# Editing a minibinder against lipoprotein-releasing system ATP-binding protein

Target, lipoprotein-releasing system ATP-binding protein: MSDKYIIQIKNLTKIFGDGVEIKALDGINLDIERGEFLAIIGPSGSGKSTLLNQIGILDTPTSGTILLDGVDVTEMSDKQRSKTRNKQLGFIFQYHHLLPDFNALENVMMPLLISGVKSSKAREIARRVLDEVGLGDRMDHRPNQLSGGQNQRVAIARALVNKPSIVIGDEPTGNLDSKASENIYELLRKLNREHNQTFILVTHDERMAAKTDRIIRLVDGRVAENSINSS

Starting binder: MTKAEKLVDIVSRIAKNAVGYSLEIAEDDPYKFVVKDKNGKILSRHDDIILAIRDLSKYLSPSSRAQVARELVEEIKK

Modelled complex:
Amino acid sequence: MSDKYIIQIKNLTKIFGDGVEIKALDGINLDIERGEFLAIIGPSGSGKSTLLNQIGILDTPTSGTILLDGVDVTEMSDKQRSKTRNKQLGFIFQYHHLLPDFNALENVMMPLLISGVKSSKAREIARRVLDEVGLGDRMDHRPNQLSGGQNQRVAIARALVNKPSIVIGDEPTGNLDSKASENIYELLRKLNREHNQTFILVTHDERMAAKTDRIIRLVDGRVAENSINSS
Amino acid sequence: MTKAEKLVDIVSRIAKNAVGYSLEIAEDDPYKFVVKDKNGKILSRHDDIILAIRDLSKYLSPSSRAQVARELVEEIKK
């Protein structure tokens, strides 16, 4: 068994529709190494969101297999998938989805509290992760007291706080201006390098994709390019 | 009672009193959170309690949202 891959996808197909069927994914083959900083790009309708949902265990495929850390998630029950997703995956969305009446610390503590970590320990852990994302001096600020980039840093801390195997980003800078977007990518790359954290980023922003280790370009539900970026 | 159950109970009680809506942990999956209307019809399912609370809050008045926030903050301080 090869331990170098965190995700192994074979012949993954996803079809939607009751009358006119749409192949959103059409035989995807893709292996992702542990510690990769990977981009998935493509035009609207290329299947990148569908692929993200499959990798994120948020939906099931029509056919094909997905191995997560060597385990076939396509054969899991719904409860097994929910448990795996909650323990092994972190998510960063285009919109931060923070609770507006909670401060940054409280928002980052929430996943720890839900998993059963006691409040004093959860506070300690959440403070350290907020320090890592550069918000050590803003832990008591609410989302409306923070910039869009700062709120995204809080959402990144929240995604990391349970120490997931993979962090999946869905347009993680899509709601940010160019400078804030670059700062977020620099943070994600730092976290990738310092913690060997696997990141899979779905984006249409080719400038940001060029800063990753590898680009997967989707067209019409198929892998059109799989290219390694030069450092 | 788990912290997740306490937080869900707070939100659900306030929403029920205000608009008859509820937030529940799914019986068959402790990692799922279900928003229901006053008739028990499932409006949404969420894998993340934060997303469930945000979705339910769309149906609450500003005063009910403030009450939820106050009680949740008090609970997480414990």

All structures and changes in binding described here were predicted by computation, not measured.

## Step 1: D to S at position 47, I to V at 50, I to L at 76

With these three replacements, the design scored far below the starting binder, which remained the parent. In the parent, binder D47 formed a salt bridge with target R85, and I50 lay against target L99, M110 and R158. Binder I76 touched target E106 and L113, with a backbone hydrogen bond to S119. The variant could not be placed reliably on the target. Losing the salt bridge may have hurt, but the three effects could not be separated.

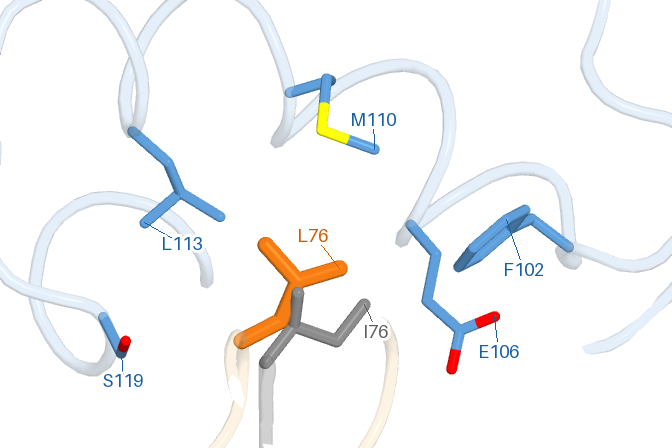
I to L at position 76, with the old side chain in gray, the new one in orange and target F102, E106, M110, L113 and S119 in blue. Only one of the repeated predictions is pictured each time, with dashes for its possible hydrogen bonds; some don't hold up in repeat predictions, and the text doesn't count them.

## Step 2: V to K at position 73

This replacement in the third helix came out ahead in the prediction and was carried forward. V73 had touched only target F102. K73 kept that contact, reached target E106 and hydrogen-bonded to the backbone of target D101. Lysine has a long hydrocarbon stem and a charged tip, a plausible match for an aromatic ring flanked by acidic residues. The gain came despite the like charge of target R142 nearby and a lost contact between binder P30 and target K79.

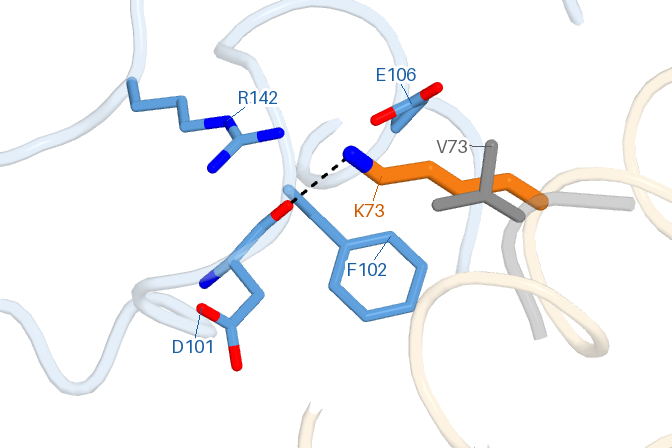
V to K at position 73, with target D101, F102, E106 and R142.

## Step 3: E to H at position 75

Histidine at this third-helix position ranked lower than the parent and was dropped. E75 had only grazed target S119, and H75 made no lasting contact. Neighboring I76 lost its packing against target F102 and M109, although binder P30, I50 and A69 gained contacts. Any cost was probably indirect, since position 75 itself hardly met the target.

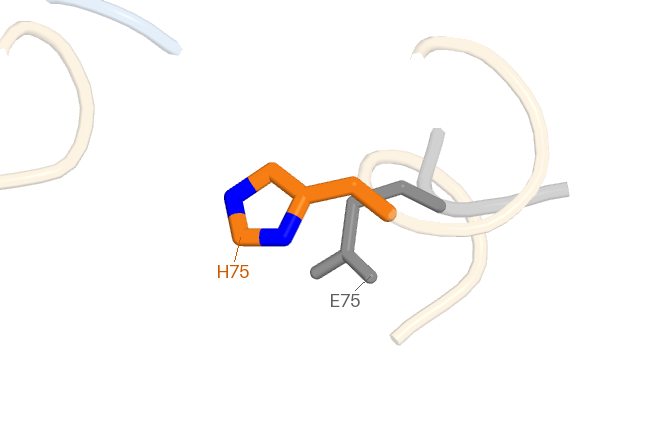
E to H at position 75, with no target residue close enough to be drawn.

## Step 4: I to L at position 50, R to F at 65, E to Y at 75

By the model, this combination was far less likely to bind, and the parent stayed. L50 met the same target residues as I50 had: L99, M110 and R158. F65 rested on target P100 and D101, where R65 had only brushed D101. Y75, like E75, skimmed target S119. These contacts did not explain the fall, and no single replacement could be blamed.

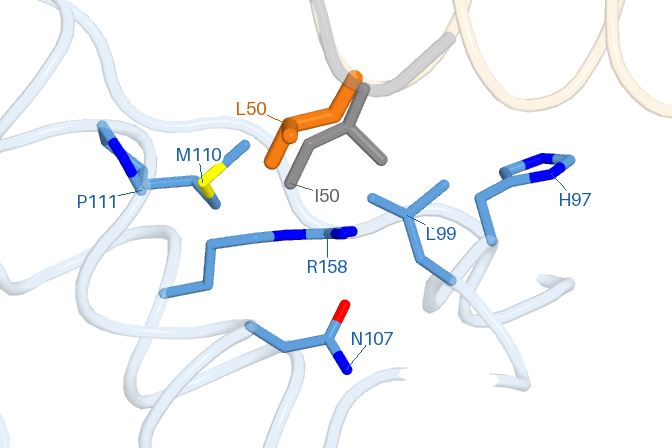
I to L at position 50, with target H97, L99, N107, M110, P111 and R158.

## Step 5: I to R at position 50

Arginine at this site in the second helix scored below the parent and was not kept. R50 preserved the isoleucine's packing and added a hydrogen bond to the backbone of target H97. However, it put a positive charge close to target R158, and binder R54 traded its hydrogen bond to the target L98 backbone for one to H97. Repulsion between R50 and R158 may have outweighed the added bond.

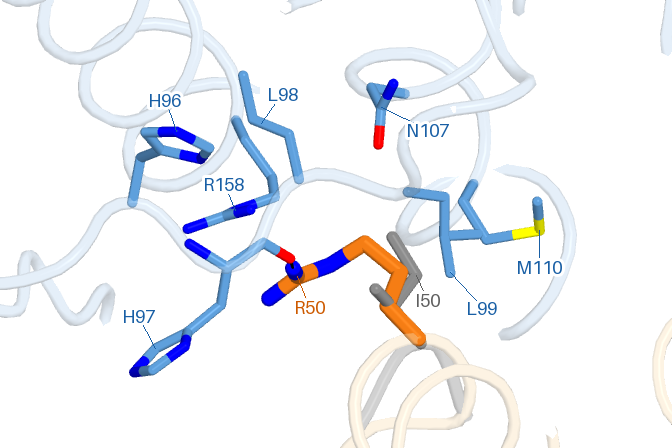
I to R at position 50, with target H96, H97, L98, L99, N107, M110 and R158.

## Step 6: I to A at position 49, K to E at 73, E to D at 75

The triple variant came out far behind in the prediction and was discarded. In the parent, I49 leaned on target I114, K73 engaged target D101, F102 and E106, and E75 was peripheral. The variant had no dependable bound arrangement to compare. Shortening a hydrophobic side chain and placing an acid beside two target acids were both plausible costs, though neither was tested alone.

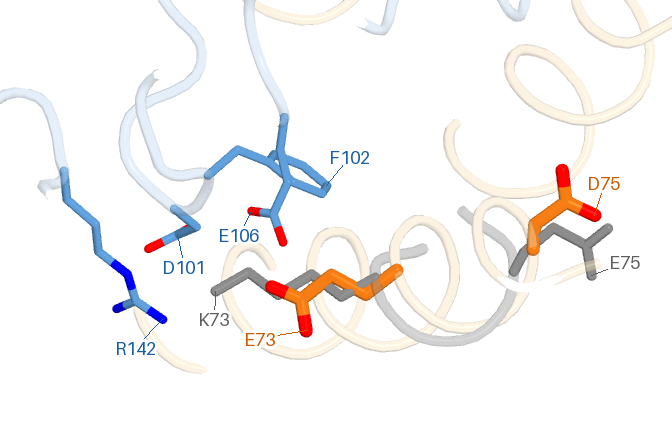
K to E at position 73 and E to D at 75, with target D101, F102, E106 and R142.

## Step 7: I to N at position 50

Asparagine ranked higher than isoleucine, and this design became the parent. N50 gave up packing against target M110 but still touched L99 and R158. It also hydrogen-bonded to target N107, R158 and the backbone of H97. An amide can both donate and accept hydrogen bonds, so it probably satisfied polar groups that isoleucine could only cover, without the charge conflict of R50. Elsewhere, binder F33 gained contact with target I114, and R54 exchanged its packing on target H97 for a bond to the H96 backbone.

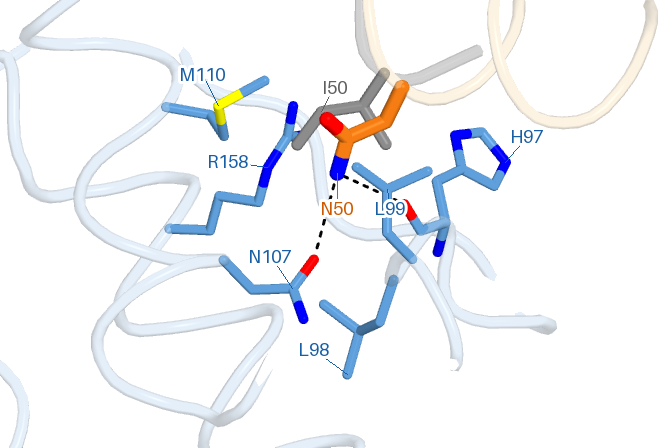
I to N at position 50, with target H97, L98, L99, N107, M110 and R158.

## Step 8: L to Y at position 72

This third-helix replacement scored far below the parent, so leucine stayed. L72 had packed against target F102, while Y72 reached M110 and L113 as well. Binder R65 and A69 also gained contacts. However, binder D48 lost its salt bridge to target R158, N50 lost its bond to the target H97 backbone, and F33 left target I114. The bulkier ring may have shifted the binder enough to spoil more valuable interactions.

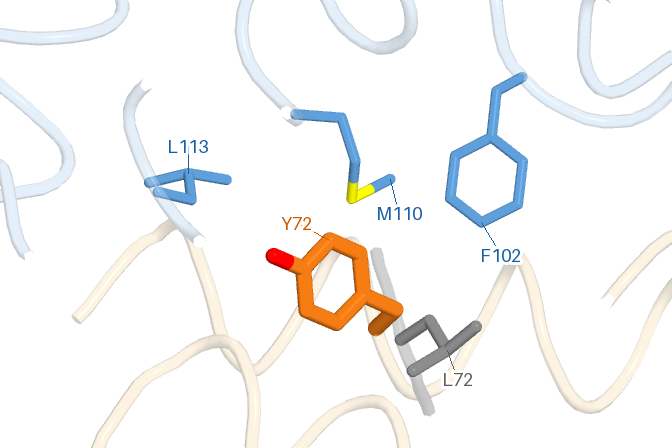
L to Y at position 72, with target F102, M110 and L113.

## Step 9: N to E at position 17, S to T at 22, L to I at 51

Together these made the design more likely to bind, by the model, and all three were carried forward. Position 17 in the first helix and position 22 in the first strand had no persistent target contact before or after. I51, in the second helix, lay against target H97 just as L51 had. Binder L7 gained contact with target L113, while R54 lost its bond to the target H96 backbone. These small shifts offered no clear explanation, and the credit belonged to the set.

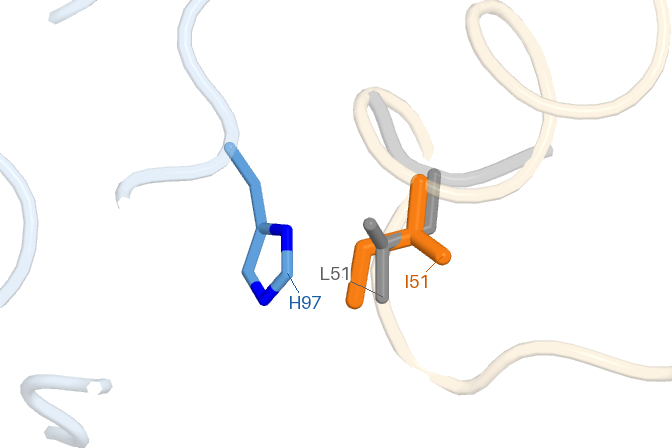
L to I at position 51, with target H97.

## Step 10: N to D at position 50

Aspartate came out behind in the prediction, and N50 was retained. D50 formed a salt bridge with target R158 and touched L99 and M110, but lacked the asparagine's hydrogen bonds to target N107 and the H97 backbone. Binder L7 and F33 also lost hydrophobic contacts. Aspartate is nearly the same shape as asparagine, but its charged side chain cannot donate a hydrogen bond. The site appeared to value the amide's bonding pattern over an opposite charge.

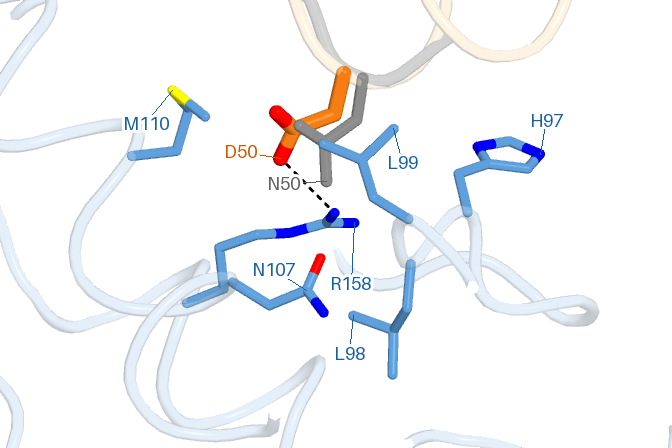
N to D at position 50, with target H97, L98, L99, N107, M110 and R158.

## Step 11: F to W at position 33, I to Y at 51, I to R at 76

These replacements ranked far lower than the parent and were set aside. Binder F33 had packed against target I114, I51 against H97, and I76 against F102, M109 and L113. The prediction gave no trustworthy placement for the variant. All three side chains grew, and one brought charge to a hydrophobic patch, so crowding or poorly matched chemistry may have contributed.

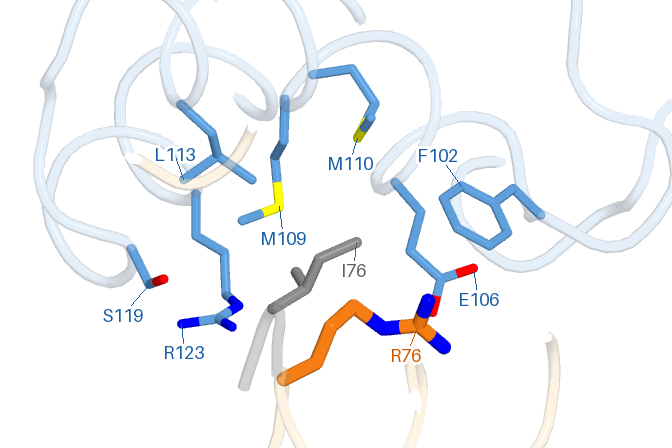
I to R at position 76, with the variant laid onto the parent's pose beside target F102, E106, M109, M110, L113, S119 and R123.

## Step 12: K to L at position 73

Leucine scored below lysine and was not adopted. L73 still packed against target F102 and E106 but could not hydrogen-bond to the D101 backbone. Farther away, binder N50 lost its bond to the target H97 backbone, and L7 and F33 lost contacts. As with the original valine, hydrophobic packing alone seemed to supply only part of what lysine offered.

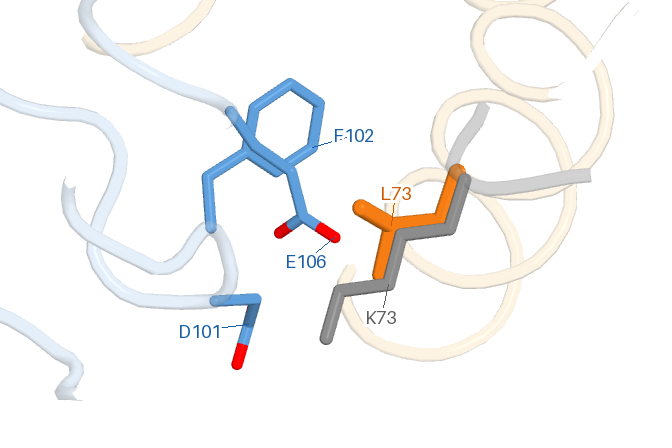
K to L at position 73, with target D101, F102 and E106.

## Step 13: D to N at position 29

This loop replacement came out ahead in the prediction and gave the new parent. D29 had hydrogen-bonded to target S82. N29 kept that bond, added one to target D78 and packed against K79, which binder P30 now touched too. Exchanging an acid for an amide probably let the loop settle beside the negatively charged D78. The design improved even though binder L7 lost packing against target M110 and L113.

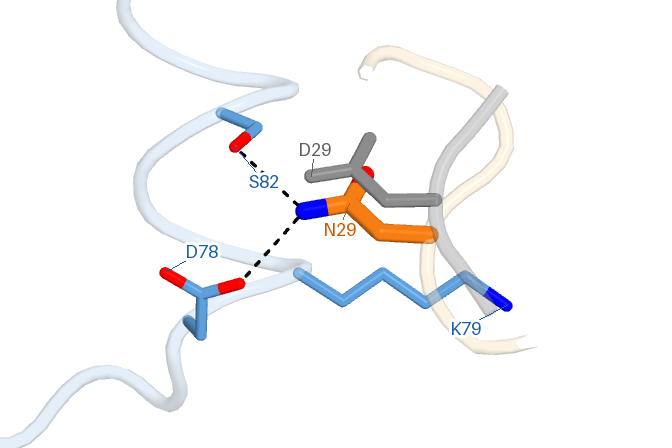
D to N at position 29, with target D78, K79 and S82.

## Step 14: K to A at position 73

The alanine variant was far less likely to bind, by the model, and K73 stayed. A73 only grazed target E106, giving up both the F102 packing and the bond to the D101 backbone. The binder's D48 salt bridge to target R158 also disappeared, as did the N50 bonds to target H97 and N107. Alanine cost more against its parent than leucine had, suggesting that both the stem and the tip of lysine contributed.

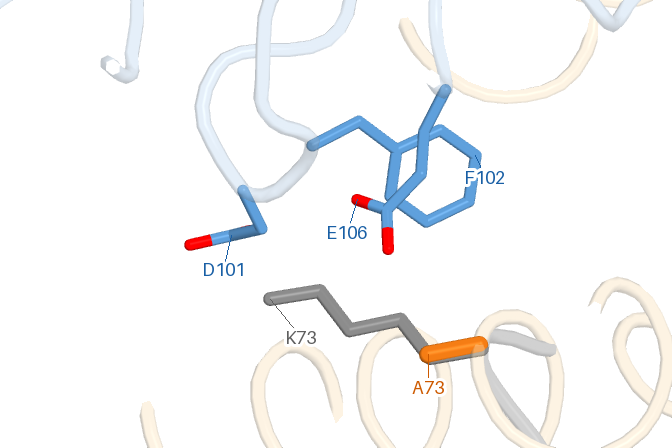
K to A at position 73, with target D101, F102 and E106.

## Step 15: L to M at position 7

Methionine in the first helix ranked about level with the parent, which was kept. L7 had lightly touched target M110 and I114, whereas M7 packed against M110. Meanwhile, binder I49 lost its contact with that same residue, and R54 lost its bond to the target L98 backbone. The gain and losses may simply have cancelled.

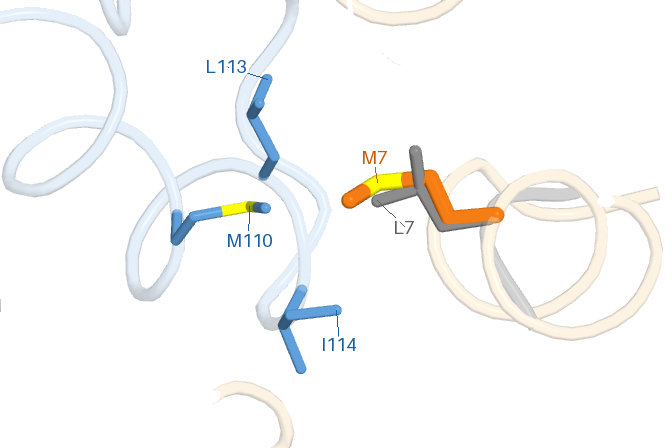
L to M at position 7, with target M110, L113 and I114.

## Step 16: A to K at position 66

This third-helix replacement scored below the parent and was dropped. Neither A66 nor K66 made steady contact with the target. The hydrogen bond between binder N50 and target R158 was lost, but the contacts did not show how position 66 could have caused that.

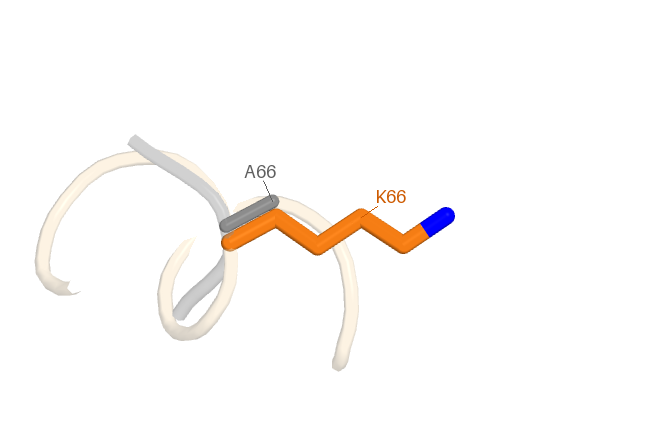
A to K at position 66, with no target residue close enough to be drawn.

## The final design and what the target wants

The best design came from step 13. It carried N to E at position 17, S to T at 22, D to N at 29, I to N at 50, L to I at 51 and V to K at 73. It ranked far higher than the starting binder, and its interface was predicted with confidence.

Final binder: MTKAEKLVDIVSRIAKEAVGYTLEIAEDNPYKFVVKDKNGKILSRHDDINIAIRDLSKYLSPSSRAQVARELKEEIKK

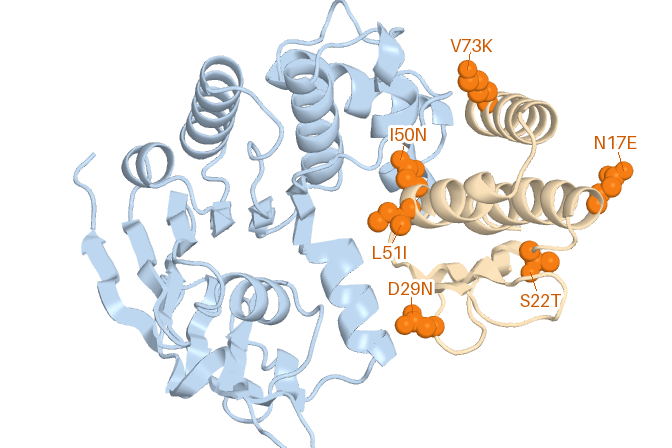
The final complex, with the target in pale blue, the binder in pale orange and the side chains that differ from the start as orange spheres.

The predictions favored side chains that combined packing with well-placed hydrogen bonds. Binder position 50 did best with a neutral amide facing target N107, R158 and the H97 backbone. Position 73 favored lysine, long enough to lie against target F102 and E106 and bond to the D101 backbone. Position 29 preferred an amide to an acid beside target D78 and S82.

Around these, the modelled interface relied on hydrophobic residues: binder F33 and I49 on target I114, I51 on H97, I53 on L99, L72 on F102 and I76 on L113. Binder D47 and D48 paired with target R85 and R158, and R54 bonded to the target L98 backbone. Most of these were never replaced alone, so their individual importance remained uncertain.

The predictions argued against either charge at position 50, a purely hydrophobic or short side chain at 73, and tyrosine at 72. They also disfavored H75 and K66, although neither held a contact with the target. An added contact was not enough on its own, particularly when the bonds around binder D48 and N50 were lost with it.